The target, isoform 2 of Meteorin: MLGACRPCSDAELLLAACTSDFVIHGTIHGVAHDTELQESVITVVVARVIRQTLPLFKEGSSEGQGRASIRTLLRCGVRPGPGSFLFMGWSRFGEAWLGCAPRFQEFSRVYSAALTTHLNPCEMALD

The starting binder, a nanobody: QVQLVESGGGLVQPGGSLRLSCAASGFTFSDYEMNWVRQPPGKGLEWVSAISSSGDSTYYADSVEGRFTIIRDNDKKMVYLQMTSLKTEDTAVYYCARVPEDSNPIYYKFIKPEGQGTQVTVSS

A model of the two together, with the target as the first chain:
């Protein structure tokens, strides 16, 4: 999970969707870097909570109440950018930590292909 | 052949302004997010700003937000960086760089410059 700073493979994505502590569909609002802790904090606007084990995420509205933080390593060099993503990861001590974060359309294609071949490890309600 | 040609750098005093330009050719400009990165003396590359392929979304490093503005003109295949309130720590060689619009900013940690860059020097 932490330390790799690289995209998840298709197999990793499918497994992460079933095993991660959270799976959310959202966009990047901003990224803050903490040089003291050596962490980056991704602020996301949550469009949909597909699954979570702790209530760290709440679906957003235009009032900005759907914002949440996901942490990763500073050295991964995360930047803000456009588009929507499927954020998946782990809850540690009440904080969300990033595992995989494919673009949402990328994951949708991978999941759809896995469904047709019965390779999906679990069923998901993406939208 | 891909070409990105930066210009507009120079010597300015702190508090001054400059406008950098980047002329692009050899690729479908409108398919790419465009970025400015900089290399301060004796240091590695530092990301400065990005603009989406349509120009609708802009992003800035914390150190330059509020002072720098990124602009693109897809008809002219140009990217600009309007710099104001310049500080001595803004001294660097500035490069524009392209990133495919479908790249994932969560996993992208290096942007490789393709041009010679333009020197900006901020000193008294």
């Amino acid at each position: 999970m932490l330390g790799a700073c690289r995209p998840c493979s298709d197999a990793e994505l499918l497994l992460a969707a079933c095993t991660s502590d959270f799976v959310i569909h959202g966009t990047i609002h901003g990224v803050a870097h903490d040089t003291e802790l050596q962490e980056s904090v991704i602020t996301v606007v949550v469009a949909r909570v597909i699954r979570q084990t702790l209530p760290l995420f709440k679906e957003g509205s235009s009032e900005g109440q759907g914002r949440a933080s996901i942490r990763t390593l500073l050295r991964c060099g995360v930047r803000p950018g456009p588009g929507s993503f499927l954020f998946m990861g782990w809850s540690r001590f009440g904080e969300a930590w990033l595992g995989c974060a494919p673009r949402f359309q990328e994951f949708s294609r991978v999941y759809s292909a896995a469904l047709t071949t019965h390779l999906n490890p679990c069923e998901m309600a993406l939208d | 052949q891909v070409q990105l040609v930066e210009s507009g750098g120079g010597l300015v005093q702190p508090g001054g302004s400059l406008r950098l330009s980047c002329a692009a050719s050899g690729f479908t400009f409108s398919d790419y997010e465009m970025n400015w990165v900089r290399q301060p003396p004796g240091k590695g590359l530092e990301w400065v700003s990005a603009i989406s392929s349509s120009g609708d979304s802009t992003y800035y490093a914390d150190s330059v937000e509020g002072r720098f503005t990124i602009i693109r003109d897809n008809d002219k295949k140009m990217v600009y960086l309007q710099m104001t309130s310049l500080k001595t720590e803004d001294t660097a060689v500035y490069y524009c760089a392209r990133v495919p619009e479908d790249s994932n900013p969560i996993y992208y940690k290096f942007i490789k410059p393709e041009g010679q860059g333009t020197q900006v020097t901020v000193s008294s």

The site centres on the target loop from Gly77 to Pro82, together with Arg6, Pro7 and the stretch around Ala101 and Arg103. Initially, binder Glu33 forms a salt bridge with target Arg79, binder Trp47 and Tyr59 lie against the central loop, and binder residues 102 to 107 supply the other main contacts. Numbering is sequential along each chain, not by an antibody scheme.

All structures and binding outcomes here are computed, not measured. Each design edits the parent sequence, meaning the best binder so far.

Will Ser53 to Ala with Lys109 to Gly let the binder engage the target more strongly?

Result: No, it is predicted to engage less strongly. In the parent sequence, Ser53 has no steady contact and Lys109 only grazes target Arg75, Cys76 and Gly77. The variant cannot be placed reliably, and these sparse contacts do not explain the loss.

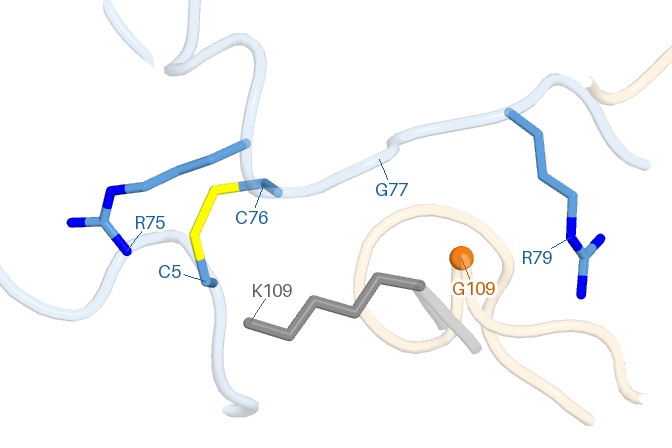
Lys109 to Gly near target Arg75, Cys76 and Gly77, with the old side chain gray, the new one orange and target residues blue. These views use one predicted model apiece and draw its polar contacts as dashes; some don't hold up in repeat predictions, and the text doesn't count them.

Does the Tyr107 to Asp variant bind more tightly than the parent sequence?

Result: No, far less tightly, by prediction. The tyrosine rests on target Arg6, Pro7 and Ala101 and hydrogen bonds to the Ala101 backbone. Aspartate yields no dependable pose, probably because a short, charged group cannot cover that surface.

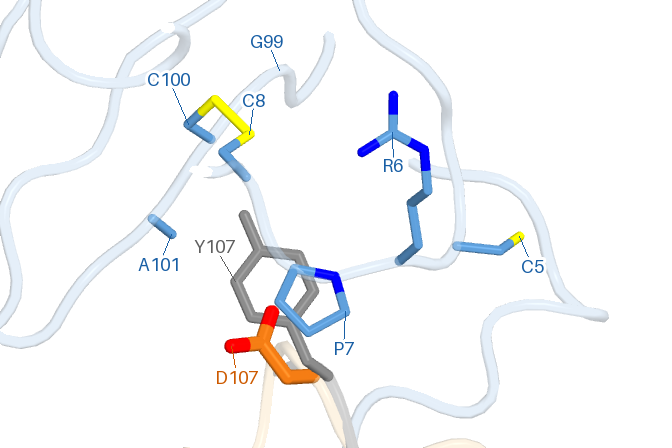
Tyr107 to Asp beside target Arg6, Pro7 and Ala101.

What would you expect from Tyr107 to Lys?

Result: Expect much weaker binding. No convincing complex emerges. Lysine has length but lacks the flat ring that lies on target Pro7, and its charge may sit poorly beside target Arg6.

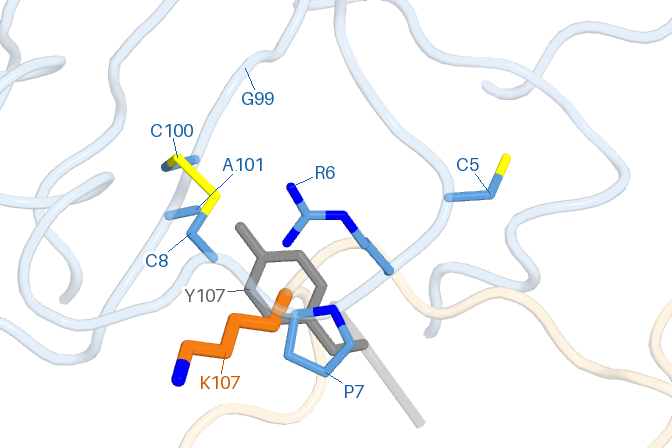
Tyr107 to Lys beside target Arg6, Pro7 and Ala101.

Is Glu101 to Gln with Ser103 to Asp affinity-enhancing, affinity-reducing or neutral?

Result: Affinity-reducing, as modelled. Binder Glu101 only brushes target Pro82 and Arg103, while binder Ser103 hydrogen bonds to Arg103 through its backbone. The variant's placement is uncertain, so the cause stays open.

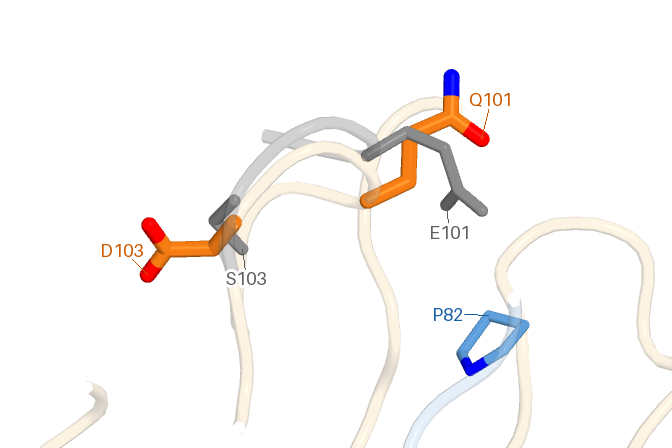
Glu101 to Gln and Ser103 to Asp with target Pro82.

Does Tyr107 to Thr with Lys109 to Leu cost anything in binding?

Result: Yes, a great deal of predicted binding is lost, and no reliable pose remains. Threonine seems too small to span target Arg6, Pro7 and Ala101 as tyrosine does, though the leucine may contribute to the loss.

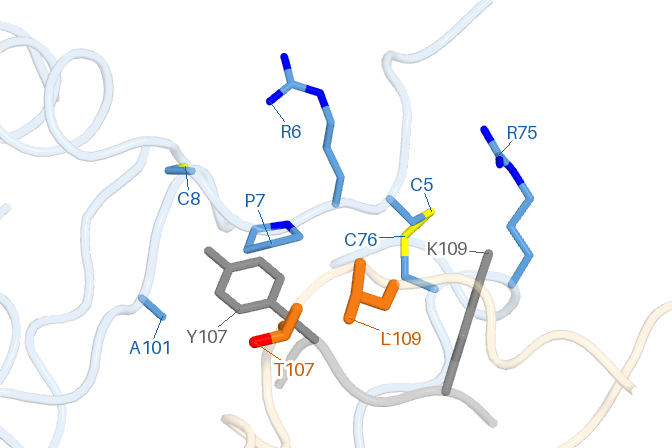
Tyr107 to Thr and Lys109 to Leu near target Arg6, Pro7, Arg75 and Cys76.

What happens to binding with Asp102 to Ser and Lys109 to Gly?

Result: Predicted binding decreases, with no trustworthy pose. Binder Asp102 bonds to target Arg103 through its backbone, which serine could also do. Both designs containing Gly109 fare worse, suggesting that it loosens the binder's loop, but neither isolates it.

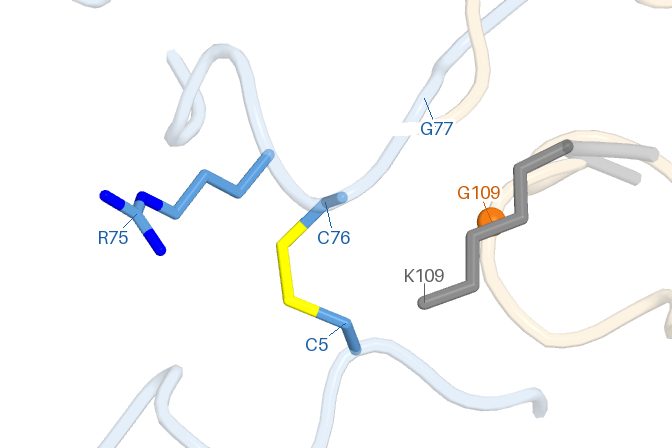
Lys109 to Gly near target Cys5, Arg75, Cys76 and Gly77.

Will Tyr59 to Asp with Lys109 to Met strengthen engagement?

Result: No, computed engagement is far weaker, and the binder finds no clear position. Its Tyr59 covers target Pro80, Gly81 and Pro82, an uncharged surface likely to suit a ring better than a carboxylate. The methionine's share is unknown.

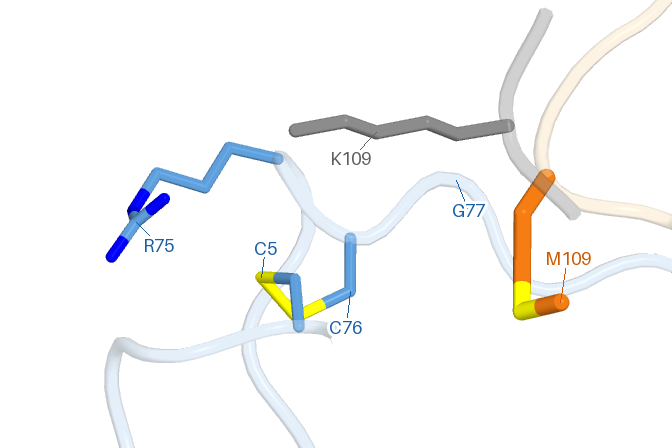
Lys109 to Met, laid onto the parent's pose, near target Arg75, Cys76 and Gly77.

Does the Tyr107 to Arg variant hold the target more tightly than the parent sequence?

Result: No, its modelled hold is far looser, with no settled pose. Arginine is large and has a flat tip, so size alone apparently cannot replace tyrosine against target Arg6 and Pro7. Charge repulsion may add to the problem.

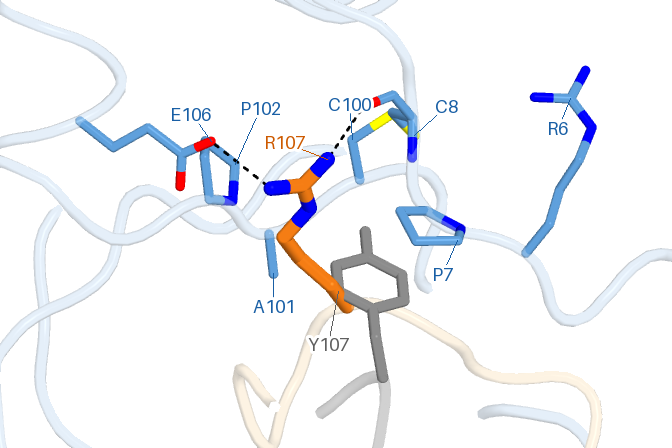
Tyr107 to Arg among target Arg6, Pro7, Ala101 and Glu106.

What would you expect from Tyr59 to Ser with Tyr107 to Val?

Result: Expect much weaker binding. The edits remove the rings that cover target Pro80 to Pro82 and target Arg6 and Pro7, and no credible complex forms. Lost packing is the likely cause, at either position or both.

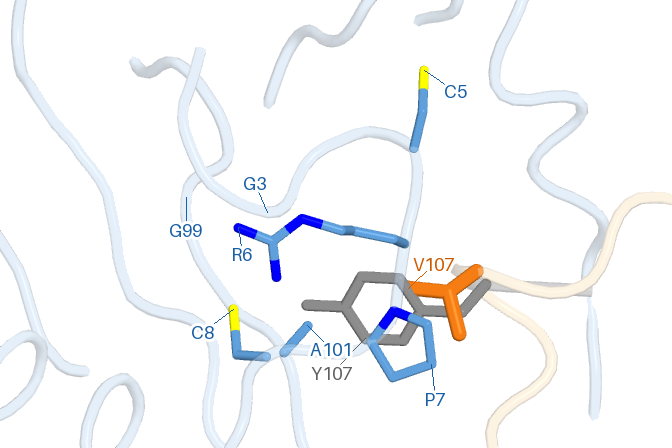
Tyr107 to Val beside target Arg6, Pro7 and Ala101.

How would you classify Ser103 to Gly with Ile106 to Leu: affinity-enhancing, affinity-reducing or neutral?

Result: Affinity-enhancing in the prediction, and both edits enter the parent sequence. Gly103 keeps the backbone hydrogen bond to target Arg103. Leu106 retains target Val78, gives up isoleucine's contacts with Ile28, Phe85, Phe87 and Ala101, and pairs backbone to backbone with target Arg79, a role previously held by binder Pro105. Binder Tyr107 also gains target Cys5 and Cys76. The loop seems to seat better, though neither edit can be credited alone.

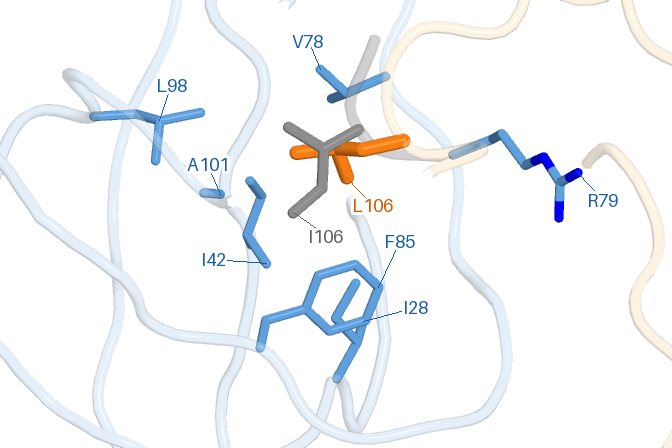
Ile106 to Leu among target Ile28, Val78, Arg79 and Phe85.

Is there a binding cost to Ser52 to Glu with Tyr59 to Phe?

Result: No cost; predicted binding holds about level, and the parent sequence stays. Glu52 rests on target Pro82, which serine only skims. Phe59 covers target Pro80 to Pro82 as tyrosine does, suggesting that the hydroxyl is dispensable.

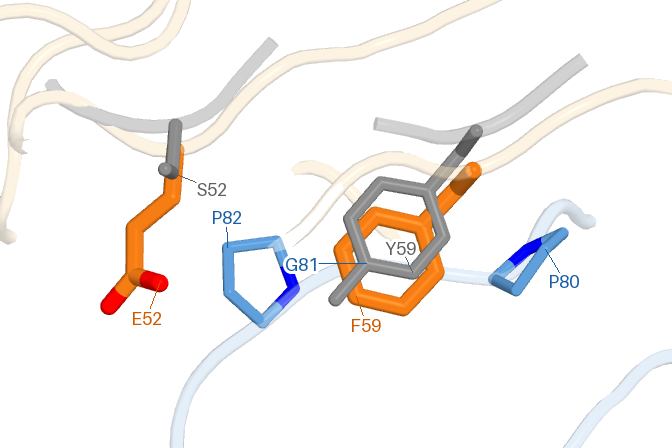
Ser52 to Glu and Tyr59 to Phe with target Pro80, Gly81 and Pro82.

How does binding respond to Ala50 to Trp with Gly103 to Ser?

Result: Computed binding falls sharply, leaving no dependable pose. Binder Ala50 lies just within reach of target Arg79, so tryptophan may crowd it. Serine is the starting residue at 103 and seems a less likely cause, but the effects are not separated.

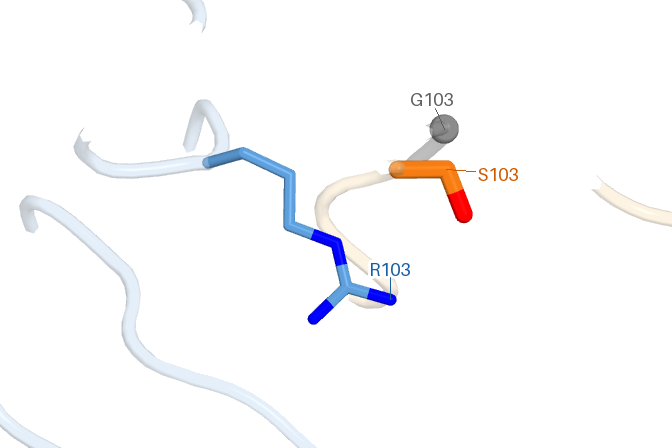
Gly103 to Ser, laid onto the parent's pose, beside target Arg103.

Will Asn104 to Ser with Phe110 to Tyr let the binder engage more strongly?

Result: Yes, more strongly as modelled, and both edits are carried forward. Asn104 bonds to the backbone of target Ala101, whereas Ser104 hydrogen bonds to target Arg79 and Arg103. Binder Glu33 gains a salt bridge to Arg103, although binder Asn35 and Gly103 lose hydrogen bonds. Either ring at 110 lies on target Arg6 and Pro7. The rearranged polar contacts may explain the gain, but neither edit is tested alone.

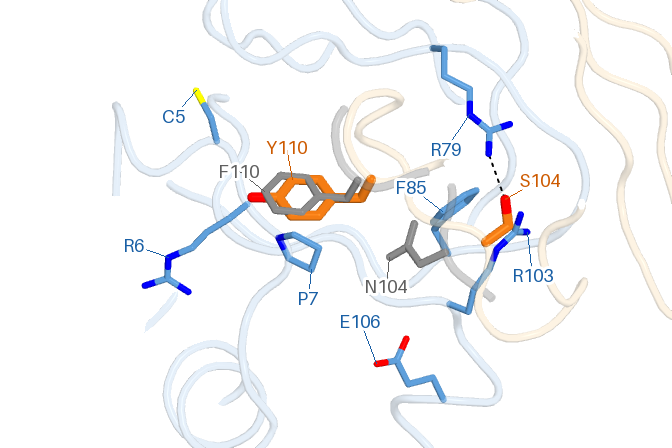
Asn104 to Ser and Phe110 to Tyr with target Arg6, Pro7, Arg79 and Arg103.

Does Pro105 to Gln with Ile111 to Tyr give tighter binding than the parent sequence?

Result: No, predicted binding is looser. Tyr111 packs against and hydrogen bonds to target Arg79, which isoleucine scarcely reaches. However, binder positions 104 and 105 lose their hydrogen bonds to that arginine, and binder Glu33 loses its bridge to target Arg103. The new contacts apparently do not repay those losses.

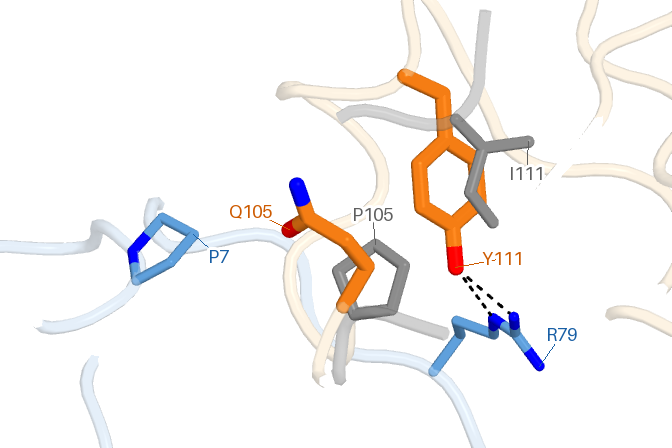
Pro105 to Gln and Ile111 to Tyr with target Pro7 and Arg79.

What should you expect from Glu33 to Arg with Glu101 to Ser?

Result: Expect far weaker binding, with no clear docking position. Binder Glu33 bridges target Arg79 and Arg103, while Glu101 makes only glancing contact. Reversing the charge at 33 probably turns attraction into repulsion, though losing the other acid may matter too.

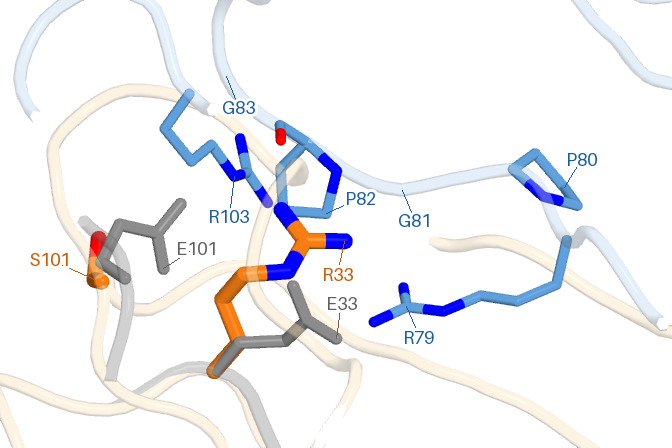
Glu33 to Arg and Glu101 to Ser, laid onto the parent's pose, near target Arg79, Pro82 and Arg103.

Does Ser104 to Ile with Tyr107 to Glu enhance affinity, reduce it or leave it alone?

Result: It greatly reduces predicted affinity. Ile104 lies against target Pro82 and Arg103 but cannot make serine's side-chain hydrogen bonds. Glu107 keeps target Cys76 while losing Cys5, Arg6, Pro7 and Val78, and the bridge from binder Glu33 to target Arg103 breaks. Both edits plausibly contribute.

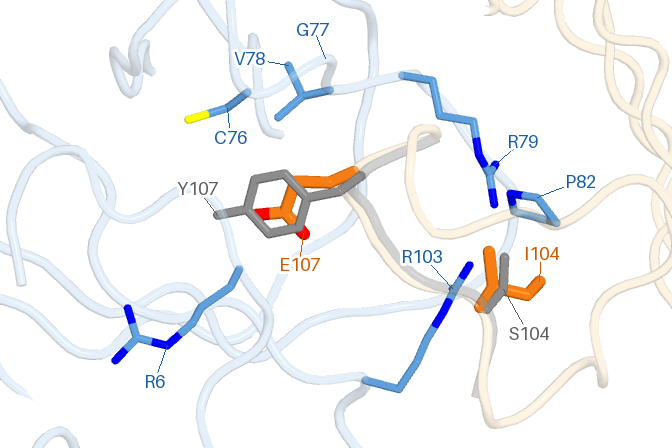
Ser104 to Ile and Tyr107 to Glu with target Arg6, Cys76, Arg79 and Arg103.

Does Pro105 to Ala cost anything in binding?

Result: No, it gains predicted binding and joins the parent sequence. Alanine keeps the backbone hydrogen bond to target Arg79. Binder Ser104 releases target Arg79 and Arg103, but the backbones of binder Glu101 and Gly103 now bond to Arg103, and binder Asp102 meets target Gln105. A small residue without proline's constraint may let the loop settle more favorably.

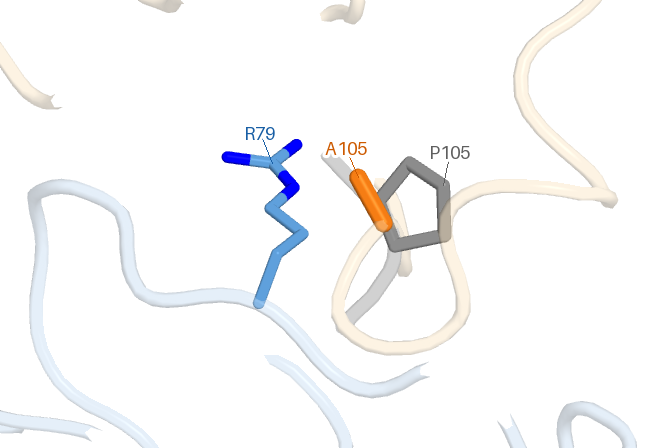
Pro105 to Ala beside target Arg79.

What happens to binding with Ser52 to Asp and Leu106 to Tyr?

Result: Modelled binding decreases steeply. Position 52 still touches target Pro82. Tyr106 keeps target Val78 and the Arg79 backbone bond, trading Ile42 for Phe85, Leu98 and Ala101. The contacts do not readily explain so large a drop, though a bulky ring with a polar tip may fit this hydrophobic patch poorly.

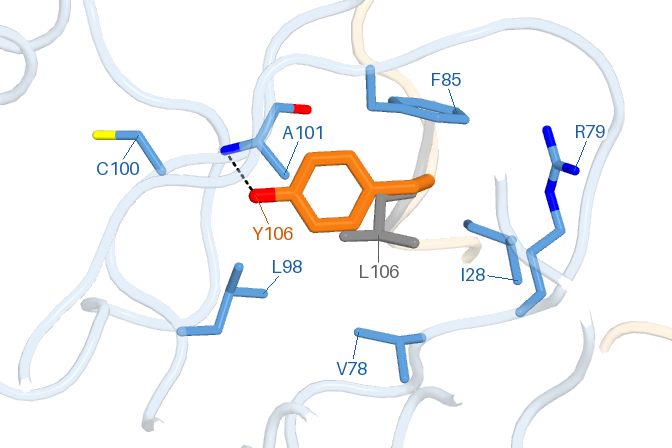
Leu106 to Tyr among target Val78, Phe85, Leu98 and Ala101.

The best design overall carries Ser103 to Gly, Asn104 to Ser, Pro105 to Ala, Ile106 to Leu and Phe110 to Tyr. It is predicted to bind far better than the start, with a confidently modelled interface.

Its sequence: QVQLVESGGGLVQPGGSLRLSCAASGFTFSDYEMNWVRQPPGKGLEWVSAISSSGDSTYYADSVEGRFTIIRDNDKKMVYLQMTSLKTEDTAVYYCARVPEDGSALYYKYIKPEGQGTQVTVSS

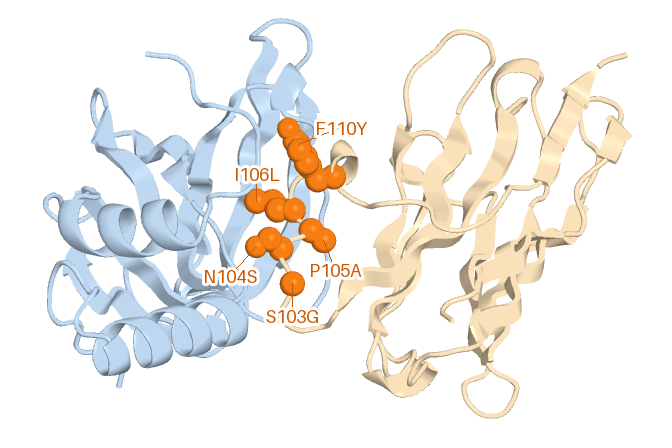
The whole final complex, with the target pale blue, the binder pale orange and side chains that differ from the start as orange spheres.

The predictions favor a binder with an acid at 33 to meet target Arg79 and Arg103, and aromatic rings over the target's prolines. On the binder, these are Trp47, Tyr or Phe at 59, Tyr110 and especially Tyr107, where every replacement tried fares far worse.

They also favor small residues at binder positions 103 to 105, followed by leucine against target Ile42 and Val78. This loop and its neighbors use backbone hydrogen bonds to hold target Gly77, Arg79 and Arg103, while binder Asp102 pairs with target Arg109 and binder Ser104 with target Glu106.

The clearest thing to avoid is losing the ring at binder position 107. On the weaker evidence of paired edits, the predictions also disfavor a positive charge at 33, small polar residues at 59, bulky rings at 50 or 106, and glycine at 109.